# Antibody mutations against an Actinomycetota ABM domain

An arginine stands out at this site, sitting on a helix just ahead of a loop that carries a phenylalanine and two glutamines. The target is an ABM domain-containing protein from Actinomycetota, and the binder is an antibody Fv. All structures and outcomes here are predictions from a structural model, plausible but not experimentally verified.

Target sequence: MIIRVTDTAIDPEDLERCTRMLKDHITPALASLSGSRGIEIHVRVDESHGDLVEVAVVSRWDHRDAMELAVRSDEYTDAMAELRPLFQQAPIVRIFELVD

Starting Fv: VH: DVQLQESGPSLVKPSQTLSLTCSVTGDPSTFKPWSWIRKFPGNRLEYMGFVRKSGSAEYNPSLKSRISITRDTSKNQYYLDLNSVTTEDTATYYCANWELDYWGQGTLVTVSA VL: DIVLTQSPATLSVTPGNSVSLSCRASQSVDAYVHWYQQKSHESPRLLIKYTKKLESGIPSRFSGSGSGTDFTLSINSVETEDFGMYFCQQDLYGPITFGGGTKLEIK

Modelled complex:
């Protein structure tokens, strides 16, 4: 099981727009592909210093190849291109293997 | 339309601080980070860093303690300060938006004794 | 830092011929490669976002392909206005980095 976490920060006034775009475009783009095992959108709720809100997309995959096909899809990259102007920092991407 | 114009001295002496201003018109950029990029002789581009709406900034680690990027929201201006310059800081300096699809015209800064 | 290596450094072409410019990343950057053109005395101009997405107003003779670590900018039937510098750029991992450039010049 491969887990991909994509984390960034956004302006609070863009939060509702950002989460709507993630739900409407990113979640379906990742969920519809073979090997997809769940997609979650996380909004950080513990307070950090500063005015920004951290948002993450956590996705689960059977294999790394399935994950790579998904993040290269037109649906995903079109949605990311529309979201990019909302980012207040470069995304941090981490890829994990689940240990059970 | 968004227009960006860099301004500042074209000649700076070694060990001094290079200070540049980016003036932005045609777009209220309060929601987007603004970036500084430089192009060295020989066509190498270096992303220097950006400043957020909040005034916090992130910098290329290569410039670490020498760089400061700030903003004045009331003037719609963005500032670059680069301390302790050497001749290796000679470059054309650009400001740009976060998406890097709007660039200023660039200003050549020569560092020379 | 992610190193982007562009090749060749200089590419000489007769107008009307087609060319391909290479950009290699030191580790996978997924599809997060963007291509810029810079002509003499001008600022960089964005041509392609996300490997293959052509920007508005860019001629259709430009196209991009690749993924992971290997990326290509293709120009079908080069025109005289296409000569200049071409840079790739990645923004998946900070800091944002650029390739060293390919100079496209008349043969």
């Amino acid at each position: 099981m491969i887990i991909r976490v994509t984390d960034t920060a956004i302006d609070p006034e863009d939060l509702e727009r950002c989460t709507r775009m993630l739900k409407d475009h990113i979640t379906p783009a990742l969920a519809s592909l073979s090997g997809s095992r769940g997609i979650e959108i996380h909004v950080r709720v513990d307070e950090s210093h500063g005015d920004l809100v951290e948002v993450a997309v956590v996705s689960r995959w059977d294999h790394r190849d399935a994950m790579e096909l998904a993040v290269r899809s037109d649906e995903y990259t079109d949605a990311m291109a529309e979201l990019r102007p909302l980012f207040q920092q470069a995304p941090i991407v981490r890829i994990f293997e689940l240990v059970d | 339309d968004v227009q960006l114009q860099e301004s500042g001295p074209s000649l700076v002496k070694p060990s001094q601080t290079l200070s540049l201003t980016c003036s932005v018109t045609g777009d209220p950029s309060t929601f987007k980070p603004w970036s500084w990029i430089r192009k060295f002789p020989g066509n190498r581009l270096e992303y220097m860093g950006f400043v957020r709406k909040s005034g916090s900034a992130e910098y290329n680690p290569s410039l670490k303690s020498r760089i400061s990027i700030t903003r004045d929201t009331s003037k719609n201006q963005y500032y670059l300060d680069l301390n302790s310059v050497t001749t290796e800081d000679t470059a054309t300096y650009y400001c740009a938006n976060w998406e890097l699809d709007y660039w200023g015209q660039g200003t050549l800064v020569t560092v020379s004794a | 830092d992610i190193v982007l290596t562009q090749s060749p450094a200089t590419l000489s072409v007769t107008p009307g011929n087609s060319v391909s410019l290479s950009c290699r990343a030191s580790q996978s950057v997924d599809a997060y490669v963007h291509w810029y053109q810079q002509k003499s005395h001008e600022s960089p101009r964005l041509l392609i976002k996300y490997t293959k997405k052509l920007e508005s107003g860019i001629p259709s003779r430009f196209s991009g392909s690749g993924s992971g670590t290997d990326f290509t900018l293709s120009i079908n039937s080069v025109e005289t206005e296409d000569f200049g510098m071409y840079f790739c750029q990645q923004d998946l991992y900070g800091p944002i980095t650029f390739g060293g450039g390919t100079k496209l010049e008349i043969k």

Residues are numbered sequentially along each chain. Initially, light-chain Asp91 pairs with that arginine, target Arg84, while the heavy chain covers the loop from Phe87 to Ala90. Each trial is compared with the parent sequence, the best design so far.

## Trial 1: heavy-chain E99D, light-chain D30E and Y93T

Together, these mutations are predicted to be neutral, and none is kept. Heavy-chain Asp99 grazes target Arg84 and Pro85 as glutamate does. Light-chain Glu30 preserves the salt bridge to target Arg4 and the packing on Val71. Light-chain Thr93 exchanges a faint contact with target Val93 for a hydrogen bond to the Pro91 backbone.

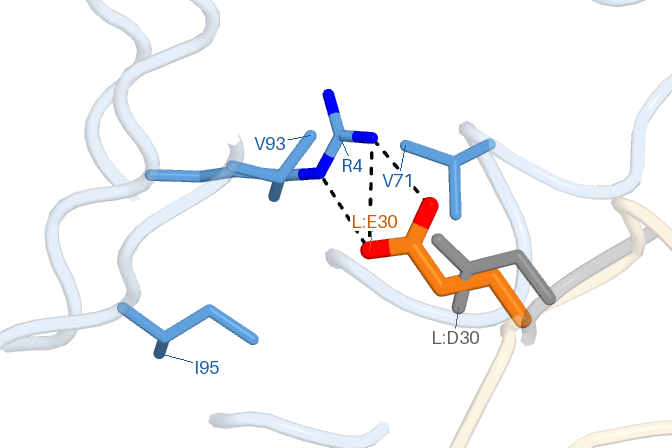
Light-chain D30E beside target Arg4, Val71, Val93 and Ile95, with the old side chain gray, the new one orange and target residues blue. The close-ups each come from a single predicted structure, whose polar contacts are dashed; the text counts only contacts that most of the models share.

## Trial 2: heavy-chain F31Y and F50L, light-chain D91S

Predicted affinity falls sharply with this combination, and the model cannot place the Fv reliably. In the parent, heavy-chain Phe31 brushes target Gln88, heavy-chain Phe50 rests on Gln89, and light-chain Asp91 pairs with Arg84. Losing that salt bridge is a plausible cause, but no mutation is isolated.

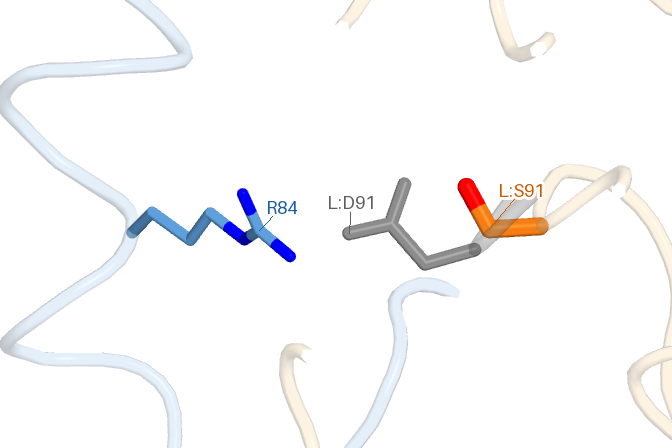
Light-chain D91S with target Arg84.

## Trial 3: heavy-chain F31G and E99R, light-chain K53R

These three mutations are expected to hurt badly, leaving no dependable pose. Light-chain Lys53 normally engages Asp74, Thr77 and Asp78 on a target helix, and arginine keeps its charge but alters its shape. Heavy-chain Arg99 could repel target Arg84, while heavy-chain Gly31 may loosen CDR-H1. Their contributions cannot be separated.

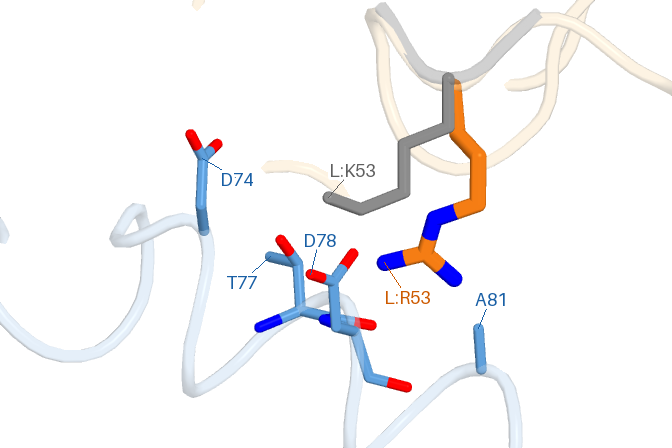
Light-chain K53R, laid onto the earlier design's pose, with target Asp74, Thr77, Asp78 and Ala81.

## Trial 4: heavy-chain F31S and P33K, light-chain I96V

The modelled interaction gets stronger with this set, which becomes the parent sequence. Heavy-chain Lys33 packs on target Gln88, as proline does, and adds hydrogen bonds to the backbone of Pro85 and Phe87. A lysine amine suits the exposed carbonyls at the end of a helix. Neither heavy-chain Ser31 nor light-chain Val96 holds a steady contact, so Lys33 is the likeliest contributor, though it is never tested alone.

Three heavy-chain contacts disappear: Phe50 with target Gln89, Lys53 with Asp11, and Trp98 with the Arg84 backbone.

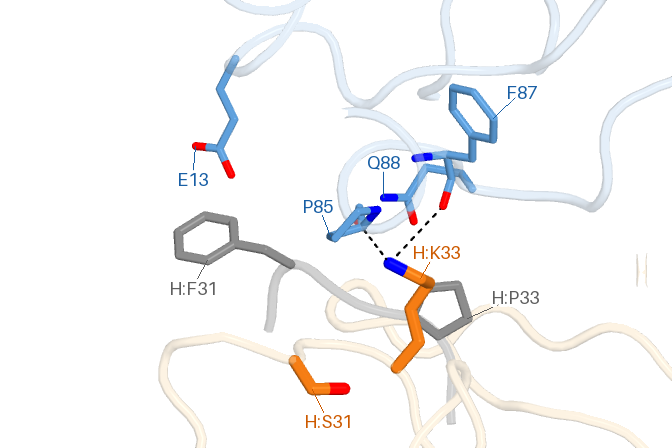
Heavy-chain P33K and F31S with target Glu13, Pro85, Phe87 and Gln88.

## Trial 5: light-chain G94A

G94A is predicted to be neutral, so glycine stays. Either residue at this CDR-L3 position only skims target Ala90, and the extra methyl group appears to find no useful packing.

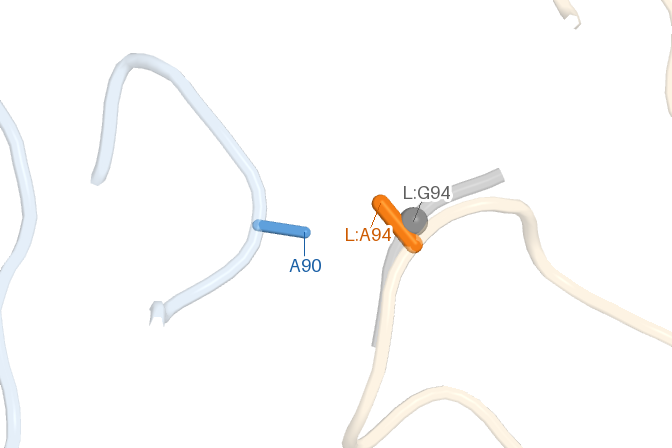
Light-chain G94A with target Ala90.

## Trial 6: heavy-chain K53Y

Predicted affinity falls with K53Y, which is dropped. The CDR-H2 lysine forms a salt bridge with target Glu13, whereas tyrosine makes no lasting contact. This acidic edge of the site seems to prefer a positive charge to an aromatic ring.

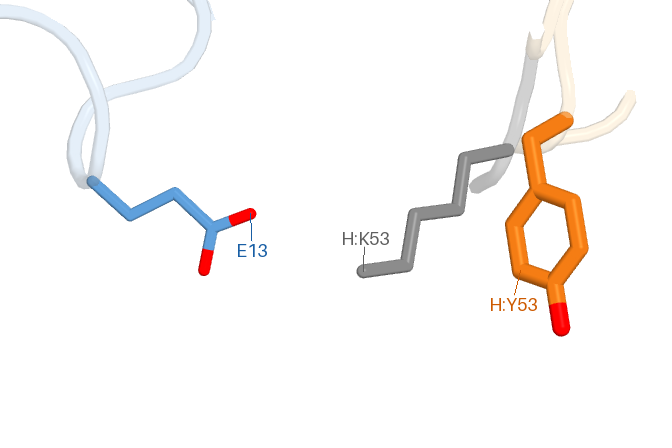
Heavy-chain K53Y with target Glu13.

## Trial 7: heavy-chain E99S

E99S is predicted to be strongly deleterious, and the pose becomes uncertain. Glu99, in CDR-H3, only brushes target Pro85, so its contacts do not explain the loss. Aspartate is tolerated here in trial 1, suggesting that negative charge matters, perhaps for loop shape or for attraction to nearby target Arg84.

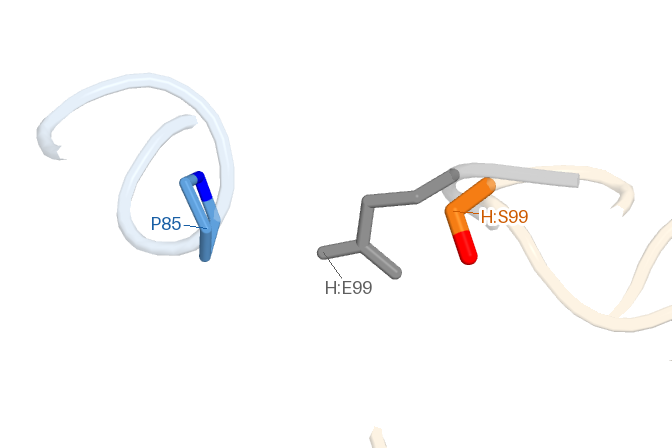
Heavy-chain E99S with target Pro85.

## Trial 8: light-chain K53T

With K53T, the modelled interaction gets much weaker and no clear pose emerges. The parent's CDR-L2 lysine lies against target Thr77 and Asp78 and forms a salt bridge with the latter. Short, uncharged threonine probably supplies neither the reach nor the charge. Whether arginine alone could serve remains open.

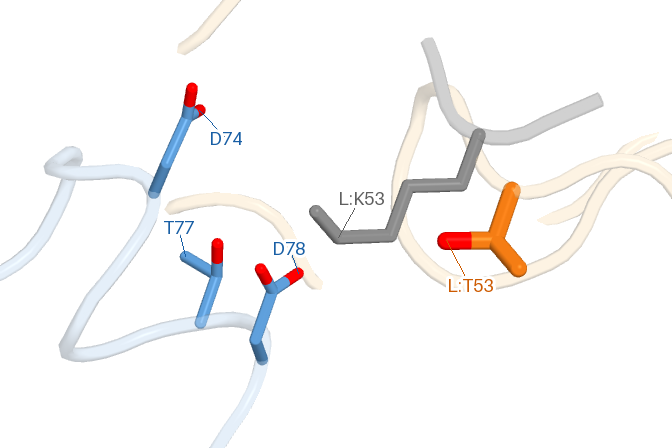
Light-chain K53T with target Asp74, Thr77 and Asp78.

## Trial 9: heavy-chain E99R, light-chain Y32A and L92Y

This combination is expected to hurt severely, and its placement is unreliable. Light-chain Ala32 removes a ring that grazes target Tyr76, Met80 and Arg84, and light-chain Tyr92 enlarges a residue packed on Val93. Heavy-chain Arg99 reverses a charge that trial 7 suggests is important, though any of the three could contribute.

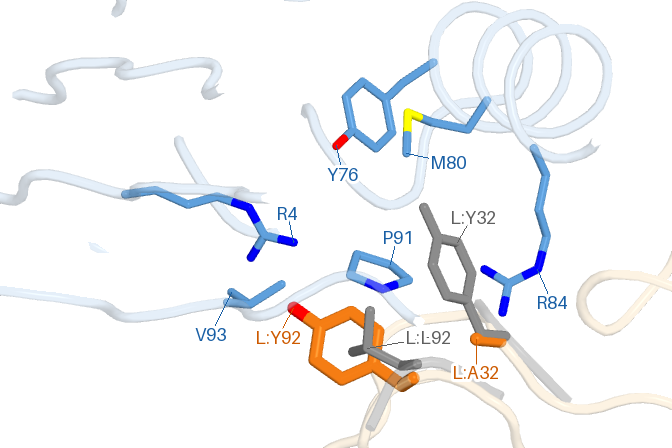
Light-chain L92Y and Y32A, laid onto the earlier design's pose, with target Arg4, Tyr76, Met80, Arg84, Pro91 and Val93.

## Trial 10: light-chain Y93K

Predicted affinity falls steeply for Y93K, with no trustworthy pose. In this parent, the CDR-L3 tyrosine packs on target Val93, a strand residue. Since threonine is tolerated in trial 1, the problem may be a charge beside a nonpolar patch more than the missing ring.

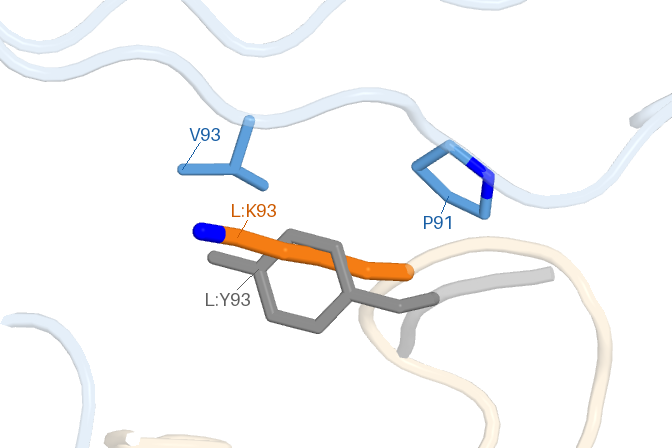
Light-chain Y93K with target Pro91 and Val93.

## Trial 11: heavy-chain P28S

The modelled interaction is essentially unchanged by P28S, and proline is retained. Neither side chain makes steady contact with the target, and CDR-H1 apparently tolerates the added flexibility.

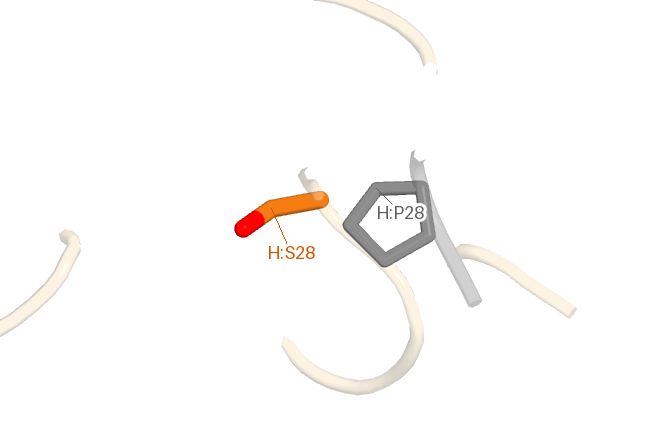
Heavy-chain P28S, with no target residue close enough to draw.

## Trial 12: heavy-chain T30S

T30S is predicted to be neutral and is not carried forward. The CDR-H1 threonine just reaches target Pro85, while serine has no stable contact. That marginal touch seems to contribute little.

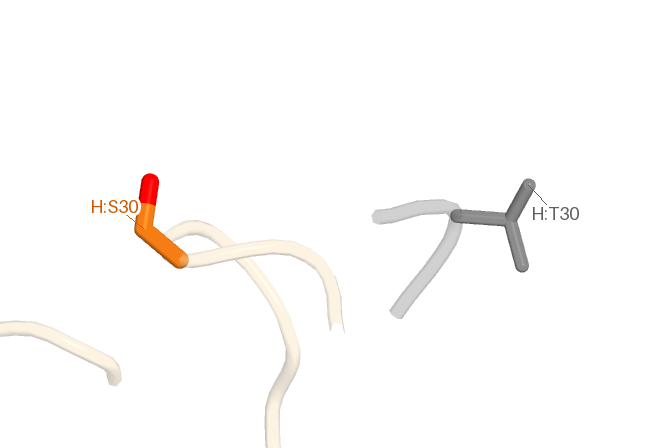
Heavy-chain T30S, with the old binder laid onto the new pose and no target residue close enough to draw.

## Trial 13: light-chain K52M

K52M is expected to hurt, so lysine stays. Methionine is similar in length but uncharged, and the salt bridge to target Asp74 dwindles to a passing contact. Light-chain Ser28 also loses its hydrogen bond to target Arg72, and light-chain Tyr93 its packing on Val93. The charge pair may help hold the light chain in position.

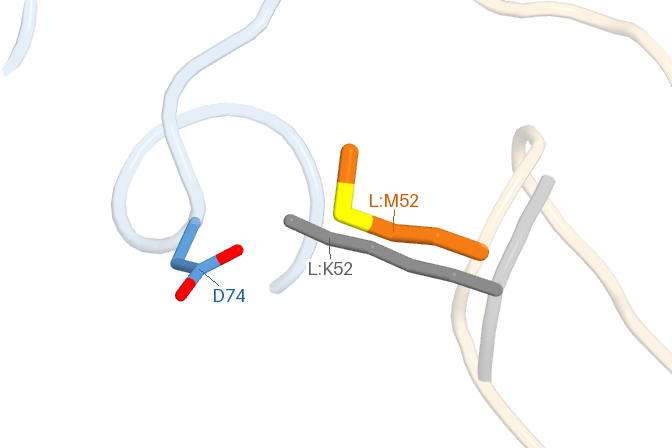
Light-chain K52M with target Asp74.

## Trial 14: light-chain Y50R

Y50R is predicted to be highly deleterious, and the model settles on no pose. The CDR-L2 tyrosine covers target Ala81, a small nonpolar spot on the helix. Arginine probably fits it poorly and brings positive charge near target Arg84.

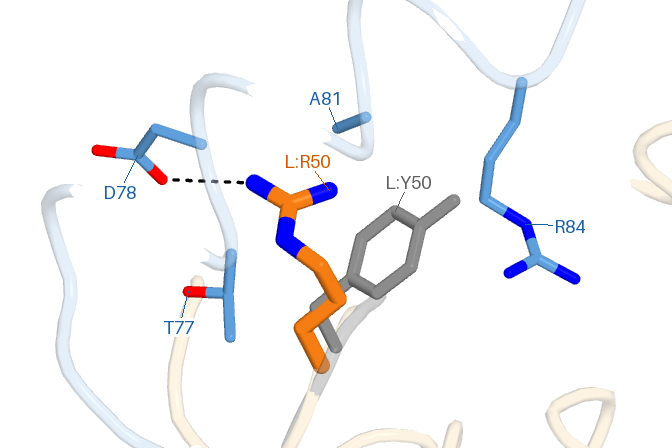
Light-chain Y50R with target Thr77, Asp78, Ala81 and Arg84.

## Trial 15: light-chain Y32V

Predicted affinity rises sharply with Y32V, making this the parent sequence. The CDR-L1 tyrosine only grazes target Tyr76, Met80 and Arg84, and valine has no steady contact at all. The gains lie elsewhere: heavy-chain Lys53 recovers its salt bridge to target Asp11, heavy-chain Glu99 packs on Pro85, and light-chain Asp30 pairs with Arg72. Light-chain Leu92 loses its packing on target Val93.

Removing the bulky ring may let the Fv seat more closely. Alanine at this position accompanies two other mutations in trial 9, so that result does not rule this out.

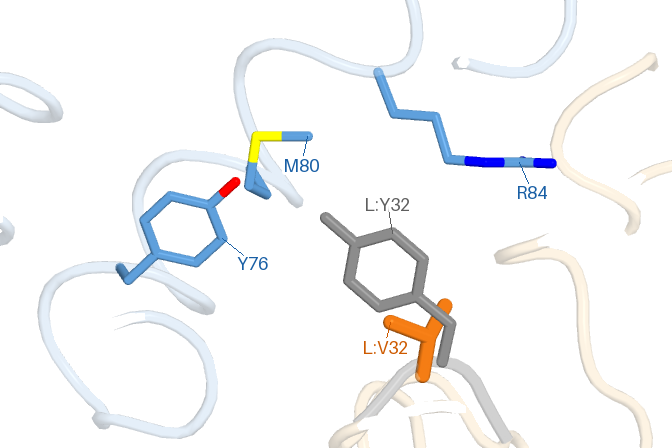
Light-chain Y32V with target Tyr76, Met80 and Arg84.

## Trial 16: heavy-chain R52P

R52P is predicted to be beneficial and is kept. Arginine packs on target Leu52 and Gln88 and hydrogen-bonds to the Gln88 backbone; proline retains only the Gln88 packing. However, the heavy-chain Lys53 backbone now hydrogen-bonds to target Gln88, heavy-chain Phe50 regains Gln89, and heavy-chain Lys33 packs on Phe87. Heavy-chain Glu99 loses its packing on target Pro85. Proline may stiffen CDR-H2 in a shape that matches the target loop.

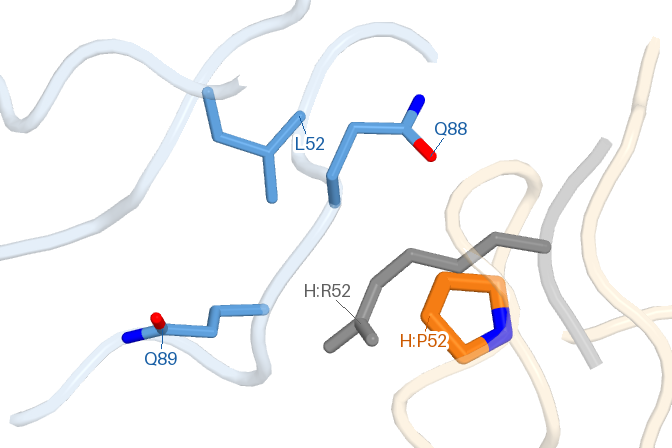
Heavy-chain R52P with target Leu52, Gln88 and Gln89.

## What the predictions favor

The best design carries heavy-chain F31S, P33K and R52P with light-chain Y32V and I96V. Its predicted affinity is far above that of the start, and its interface is modelled with confidence.

Final Fv: VH: DVQLQESGPSLVKPSQTLSLTCSVTGDPSTSKKWSWIRKFPGNRLEYMGFVPKSGSAEYNPSLKSRISITRDTSKNQYYLDLNSVTTEDTATYYCANWELDYWGQGTLVTVSA VL: DIVLTQSPATLSVTPGNSVSLSCRASQSVDAVVHWYQQKSHESPRLLIKYTKKLESGIPSRFSGSGSGTDFTLSINSVETEDFGMYFCQQDLYGPVTFGGGTKLEIK

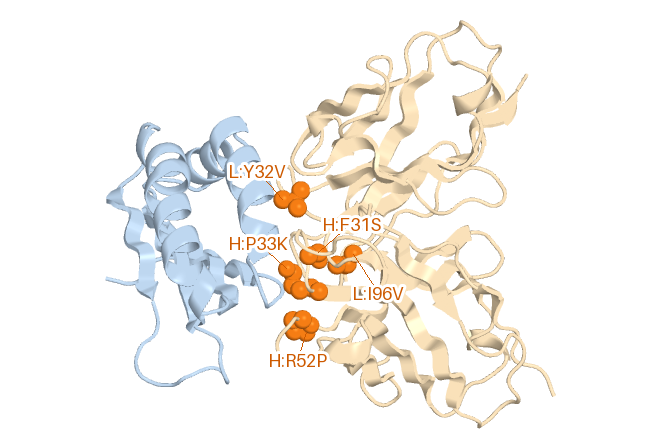
The whole final complex, with the target pale blue, the binder pale orange and side chains that differ from the start as orange spheres.

The predictions favor matching the target's charges patch by patch. Lysines at light-chain 52 and 53 meet target Asp74 and Asp78, and heavy-chain Lys53 meets Asp11 and Glu13. In the other direction, light-chain Asp30 pairs with target Arg4 and Arg72, and light-chain Asp91 with Arg84. Heavy-chain 99 appears to need an acid despite its sparse contacts.

The target loop from Phe87 to Pro91 favors close packing and backbone hydrogen bonds, supplied by heavy-chain Lys33, Phe50, Pro52, Lys53, Glu58 and Trp98. Target Ala81 and Val93 suit uncharged partners, here light-chain Tyr50 and Tyr93, and light-chain 32 does better with compact valine than with tyrosine.

The mutations to avoid are those that neutralize the three lysines paired with target acids, remove the acid at heavy-chain 99, or put positive charge at light-chain 50 or 93.